Mutations in an antibody Fv modelled against a HicA family toxin

The target was a bacterial addiction module toxin of the HicA family, possibly a single domain of it: MGRLAGFDYRTVSRRLKKFGFEFCWQAAGSHEIWFCRKSGRYTTIPNHPGDLPEGTLRAILKQAGISPDEFLKK

The starting Fv, numbered sequentially along each of its VH and VL chains, was: VH: QITLKESGPTLVKPTQTLTLTCTVSGFSLSDYVFHWIRQPPGKALEWLGVIFTDGIAAYNAAFMSRLTITKDNSKNQVVLTMNNMDPVDTATYYCARAGPYPFTLDYWGQGTLVTVSS VL: DIQMTQSPSSLSASVGDRVTITCKASQDNSYPLAWYQQKPGKAPKLLIYDASNRYTGVPDRFSGSGYGTDFTFTISSLQPEDIATYFCQQNDKSTITFGQGTKLEIK

Predicted complex (target, then binder):
């Protein structure tokens, strides 16, 4: 439990870049749309100070098609 | 095979609300980003808005007070609602899917001409 | 918002001619540019994306180039079926903008 706790926007965006995601659109409320050309997937990342809620990060990863294990490098 | 088709009224009176439905087939709606674009007769294309895979929508600032874009993944439908129609809104309305590169529109519907007059 | 200025607004050329259309963006935002073909009464058709990449099934006589604010679309040898209006398109990652179009006719 808590395996996806303690990740902020900077860390999440940096790791998603390693999976081929790039920023593609600025949405309302500091939400950013990110896209991966290899997979054709989109995911939405909030760009707020502080750590993302675990549930938010889990949703980001699900939409991105990335398992928690892959994200954590295990 | 991939298709997009716009449907809805072809004649609307001034002040009325336009509702157009884009029905897709040959792919999963939930995996793609969709745009609405219009073209007044003899004029350039005008971007109206976009709806992303998670249902977040964004709109052209010139129209955002009058536009709503929604989708229903279970029905394979993207819906445009535009309030307070005016004769200057007479145009062919298209739905389009984003292609392999973001914001390039690789599949378009045939378009539907909407005339706004009394 | 980005404004796109296409030139020329209309063009008449002969079969076999090299045709060049330009598109100038009002600012350099390093965002991708696309080119579309639209035949009368039809929806636009994607030809070029990311300034220079041909979309699937597009004949190799169509090409694009450019960077920054200055982009060029070329038909190396004009064919009768190329009668259409051609549009450029760019985005600033919050708004999508189309050029006004270039109407291409064959004399």
């Amino acid at each position: 439990m808590g395996r996806l706790a303690g990740f902020d926007y900077r860390t999440v965006s940096r790791r998603l870049k390693k999976f081929g995601f790039e920023f593609c659109w600025q949405a309302a409320g500091s939400h950013e749309i990110w896209f991966c050309r290899k997979s054709g997937r989109y995911t939405t990342i909030p760009n707020h100070p502080g750590d993302l809620p675990e549930g938010t990060l889990r949703a980001i990863l699900k939409q991105a098609g990335i398992s928690p294990d892959e994200f954590l490098k295990k | 095979q991939i298709t997009l088709k716009e449907s809805g009224p072809t004649l609307v009176k001034p002040t009325q609300t336009l509702t157009l439905t884009c029905t897709v087939s040959g792919f999963s709606l939930s995996d793609y980003v969709f745009h609405w674009i219009r073209q007044p007769p003899g004029k350039a294309l005008e971007w109206l808005g976009v709806i992303f895979t998670d249902g977040i929508a964004a709109y052209n600032a010139a129209f955002m007070s009058r536009l709503t874009i929604t989708k229903d993944n279970s029905k394979n439908q993207v819906v445009l609602t535009m309030n307070n129609m005016d004769p200057v809104d007479t145009a062919t309305y298209y739905c389009a899917r984003a292609g392999p590169y973001p914001f390039t529109l690789d599949y378009w519907g045939q378009g539907t001409l909407v005339t706004v007059s009394s | 918002d980005i404004q796109m200025t296409q030139s020329p607004s209309s063009l008449s050329a002969s079969v076999g001619d090299r045709v060049t259309i330009t598109c100038k963006a009002s600012q350099d935002n390093s965002y991708p540019l696309a080119w579309y073909q639209q035949k009368p009464g039809k929806a636009p058709k994607l030809l070029i994306y990311d300034a220079s990449n041909r979309y699937t099934g597009v004949p190799d006589r169509f090409s694009g180039s450019g960077y920054g604010t200055d982009f060029t679309f070329t038909i190396s040898s004009l064919q009768p079926e190329d009668i259409a209006t051609y549009f450029c398109q760019q985005n600033d990652k919050s708004t999508i903008t189309f050029g006004q179009g270039t109407k291409l006719e064959i004399k």

All structures and outcomes described here were computed predictions, and none was confirmed by experiment.

1. Following VH Y101→D and VL S94→V, predicted binding to the target was reduced, and the starting design remained the running best. In CDR-H3, the tyrosine had rested against target R37, whereas the aspartate only grazed target F35. VL position 94 stayed at the fringe of target W25. Losing a contact without a firm replacement may have contributed, although the two mutations were not separated.

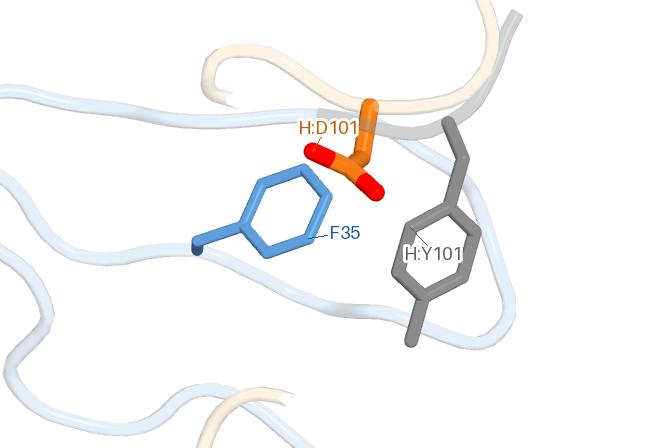
VH Y101→D near target F35, with the old side chain in gray, the new one in orange and the target in blue. Dashes in these pictures mark polar contacts in a single prediction; a bond that most other predictions lack is treated as absent in the text.

2. The variant carrying VH D31→L, V33→I, F52→L and A58→V was flagged as probably far looser than the running best. Before the change, VH V33 had lain against target Y42, VH F52 against target W25 and I33, and VH A58 against the same tryptophan, while VH D31 hardly reached the target. The variant could not be placed reliably, so its contacts were unknown.

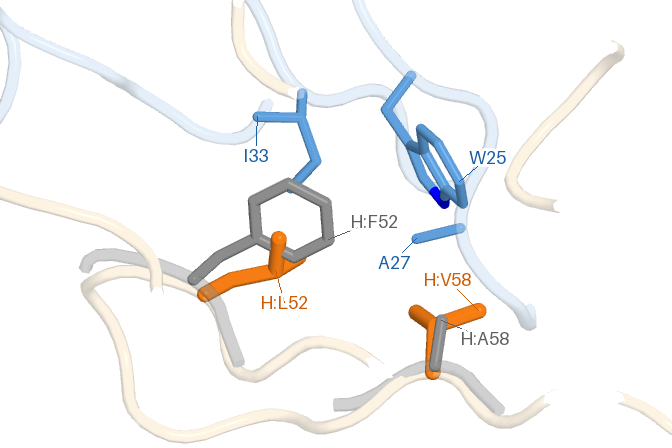
VH F52→L and A58→V with target W25, A27 and I33.

3. For VH V33→F alone, the prediction was a large setback. This CDR-H1 valine had sat against target Y42, and with phenylalanine no dependable arrangement of the complex emerged. A plausible inference was that the space beside the target tyrosine suited a branched aliphatic side chain but could not hold an aromatic ring.

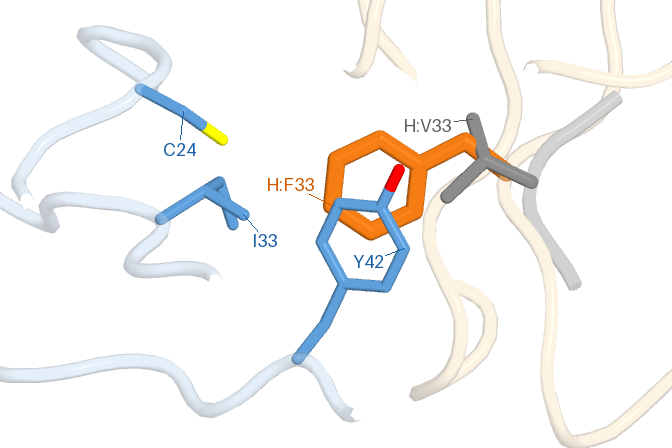
VH V33→F with target C24, I33 and Y42.

4. When VH T53→S, Y101→S, P102→I and F103→P were introduced, the Fv was predicted to be a much looser partner. VH T53 had touched target Y42, and the three CDR-H3 residues had together covered target R37, F35, C24 and W25. No trustworthy binding mode was found. Removing two aromatic rings and moving a proline could have altered both the surface and the shape of the loop.

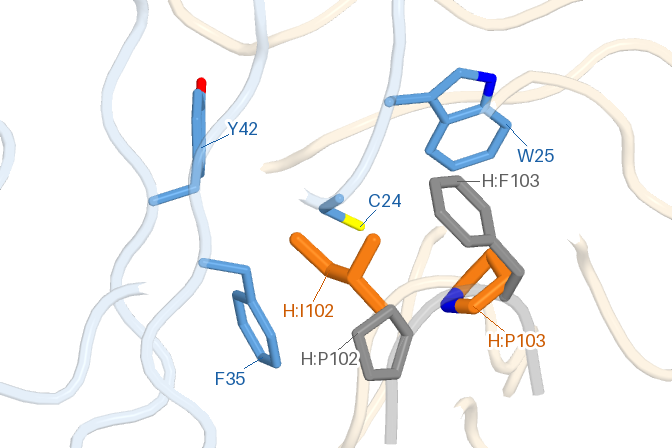
VH P102→I and F103→P with target C24, W25, F35 and Y42.

5. With VH A57→L and F103→M, the modelled complex seemed more tightly bound, and both mutations were carried forward. In CDR-H2, A57 had made no lasting contact, but L57 formed a main-chain hydrogen bond with the backbone of target A28. VH M103 lay against target W25 and F35, where the phenylalanine had met target C24 and W25. Target Y42 gained contact with VH F52 and hydrogen bonds from VH T53, while framework VH W47 parted from target W25. The flexible methionine may have let CDR-H2 settle closer, but neither mutation was tested alone.

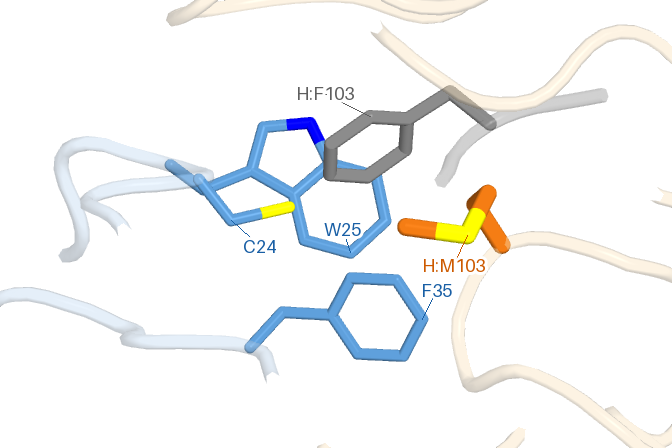
VH F103→M with target C24, W25 and F35.

6. With VH Y101→R, the computed affinity for the target fell sharply. In the running best, the tyrosine had contacted target F35, R37 and G40 and hydrogen-bonded to the backbone of that arginine. The variant gave no reliable complex. Placing a positive charge beside target R37 was a likely cause, though this could only be inferred.

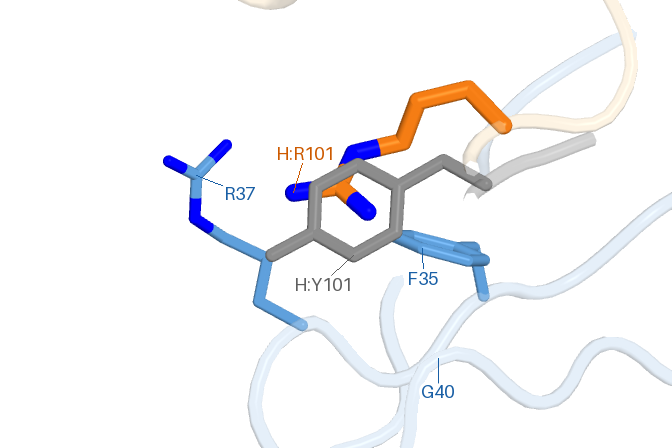
VH Y101→R with target F35, R37 and G40.

7. Following VH Y101→R together with VL P32→I, N91→Y and D92→Y, predicted binding was reduced. VH R101 kept contact with target F35 but sat close to the like charge of target R37, consistent with repulsion. VL I32 lost the proline's contact with target R37, and the new CDR-L3 tyrosines merely brushed target W25. Elsewhere, that tryptophan exchanged VH F52 for VH W47 and A58 as neighbours.

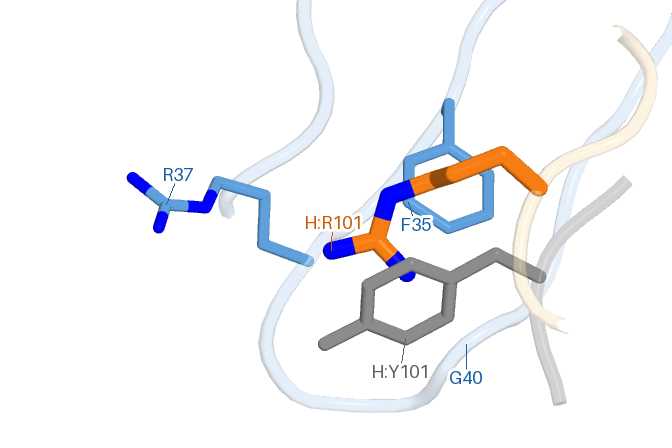
VH Y101→R beside target F35, R37 and G40.

8. The pair VL Y31→D and S94→N was flagged as probably much looser than the running best. The CDR-L1 tyrosine had hydrogen-bonded to the backbone of target F23 and leaned on target C24, whereas the shorter aspartate held no stable contact. VL N94 met target W25 more fully than the serine had. Loss of the tyrosine's hold on this target strand seemed the likelier cause, although several VH contacts also changed.

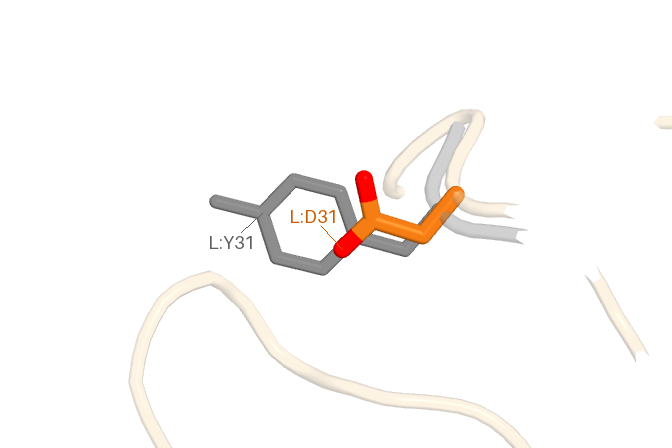
The site of VL Y31→D, with no target residue near enough to be drawn.

9. For VH F52→V, D54→G and Y101→G with VL S94→G, the computed result was a large setback. The mutations removed the VH F52 ring from target W25, I33 and Y42, the VH D54 group that hydrogen-bonded to target T44, and the VH Y101 ring beside target R37. The new complex was too uncertain to interpret. The smaller side chains probably left gaps, and the glycines may have made the loops more mobile.

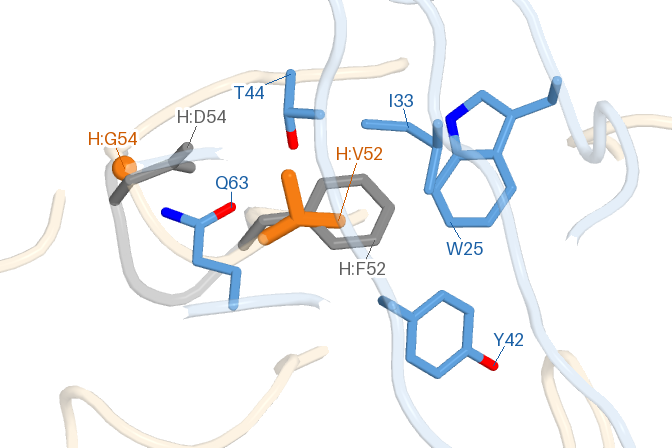
VH F52→V and D54→G with target W25, I33, Y42, T44 and Q63.

10. When VH D54→T and I56→N were combined with VL D92→M and K93→I, the Fv was expected to be a far looser partner. VH T54 lacked the aspartate's hydrogen bond to target T44, and VH N56 only skimmed target H31 and T44, against which the isoleucine had fitted. VL I93 still met target F23 but lost the main-chain hydrogen bond to target Q26, while VL position 92 went from marginal contact to nothing steady. Both chains gave up interactions, so no single mutation could be blamed.

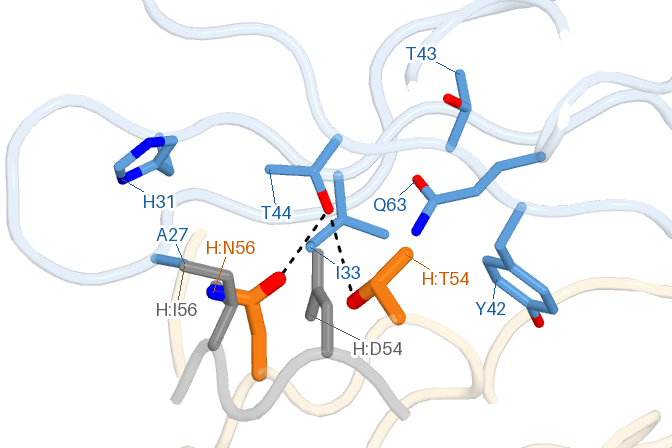
VH I56→N and D54→T among target residues including H31, Y42 and T44.

11. With VH A58→S, the predicted complex seemed more tightly bound, and this variant became the running best. The alanine had touched target A27, whereas the serine lay against target W25 and hydrogen-bonded to it. VH W47 also regained its contact with that tryptophan. A small hydroxyl-bearing side chain apparently offered a polar partner without crowding the indole, outweighing contacts lost at target G40 and Y42.

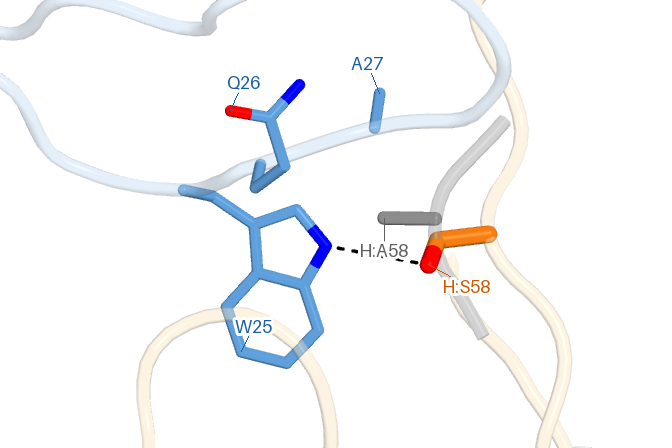
VH A58→S with target W25, Q26 and A27.

12. With VL D92→Y, the predicted affinity fell. Neither residue at this CDR-L3 position engaged the target consistently, so direct contacts did not explain the result. The effect may have passed through the loop, since VL N91 lost contact with target W25 and VL K93 with target F23, although VL S94 gained contact with the tryptophan.

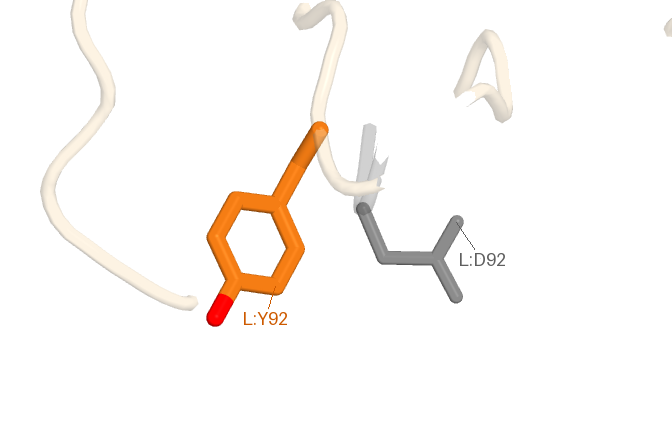
The site of VL D92→Y, with no target residue within drawing distance.

13. Following VH Y101→R and VL S94→N, modelled binding was reduced. The tyrosine had rested on target R37, and the arginine reached both this residue and target F35, but again brought two positive charges together. VL position 94 remained peripheral to target W25 and Q26. Repulsion plausibly outweighed the added contact, in keeping with the earlier arginine variants.

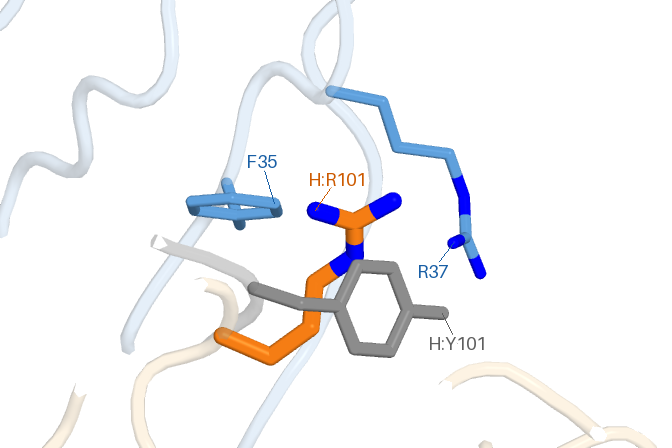
VH Y101→R with target F35 and R37.

14. The combination of VH F52→L and Y101→F with VL S94→I and I96→V was flagged as probably far looser than the running best. VH L52 retained target I33 but lost target W25 and Y42, and VL V96 no longer reached the tryptophan as the isoleucine had. VH F101 met target F35 instead of R37, VL I94 stayed marginal, and the Fv shifted on the target. Shrinking two side chains around target W25 may have undermined its seating between the chains.

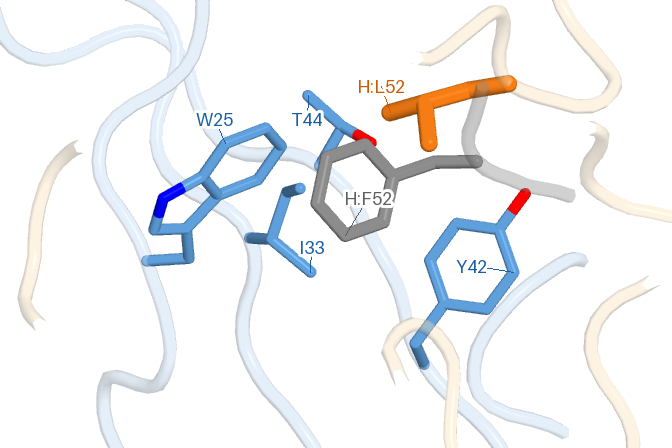
VH F52→L with target W25, I33, Y42 and T44.

15. For VH V33→I, L57→Y and Y101→N with VL S94→R, the prediction was an improvement, and all four mutations were kept. VH I33 preserved the contact with target Y42. VH Y57 lay against target A28 and restored the backbone hydrogen bond, which the leucine had by then lost. The neutral VH N101 contacted target F35 in place of R37, and VL R94 turned a glancing approach to target Q26 into a close one. VH T53 also engaged target Y42 more fully. This step did not isolate the contribution of any one mutation.

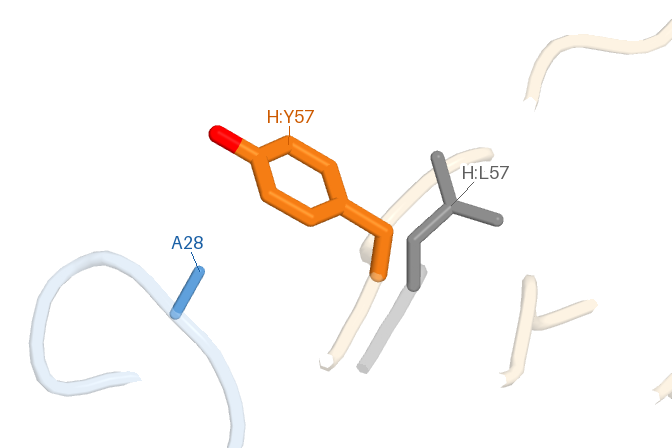
VH L57→Y with target A28.

The best design overall came from step 15 and differed from the start by VH V33→I, A57→Y, A58→S, Y101→N and F103→M and by VL S94→R. Its interface was modelled with confidence, and its predicted binding was far better than that of the starting Fv.

Its sequence was: VH: QITLKESGPTLVKPTQTLTLTCTVSGFSLSDYIFHWIRQPPGKALEWLGVIFTDGIYSYNAAFMSRLTITKDNSKNQVVLTMNNMDPVDTATYYCARAGPNPMTLDYWGQGTLVTVSS VL: DIQMTQSPSSLSASVGDRVTITCKASQDNSYPLAWYQQKPGKAPKLLIYDASNRYTGVPDRFSGSGYGTDFTFTISSLQPEDIATYFCQQNDKRTITFGQGTKLEIK

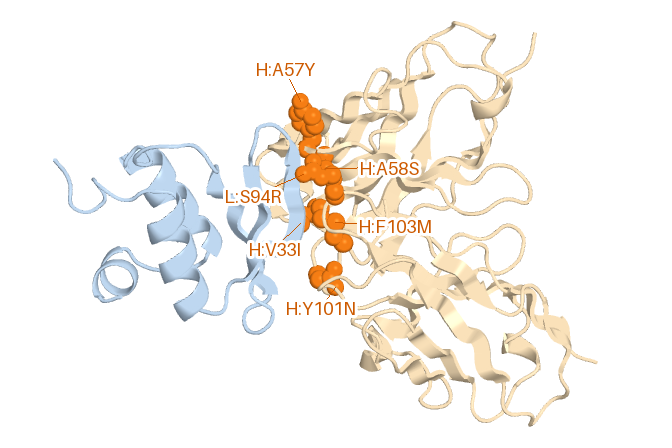
The whole final complex, with the target in pale blue, the Fv in pale orange and the side chains that differ from the start as orange spheres.

Taken together, the predictions favored a binder that enclosed target W25 with aromatic and aliphatic side chains, here VH W47, F52 and M103 and VL I96. They also favored a small hydrogen-bonding residue at VH 58, where serine gave the only gain traced to a single mutation. Beside target Y42, they accepted valine or isoleucine at VH 33, supported by VH F52 and T53. The favored interface also retained the hydrogen bond from VH D54 to target T44, nonpolar contacts from VH I56 to target H31 and VL Y31 to target C24, and backbone pairing of VH 57 with target A28 and VL 93 with target Q26. Around target R37, it placed a neutral polar residue, tyrosine or asparagine, at VH 101, and in the final model VL D50 supplied a salt bridge.

The clearest things to avoid, each tested alone, were phenylalanine at VH 33, arginine at VH 101 and tyrosine at VL 92. The predictions also strongly disfavored every variant that replaced VH F52, VH D54 or VL Y31, although those mutations always came with others.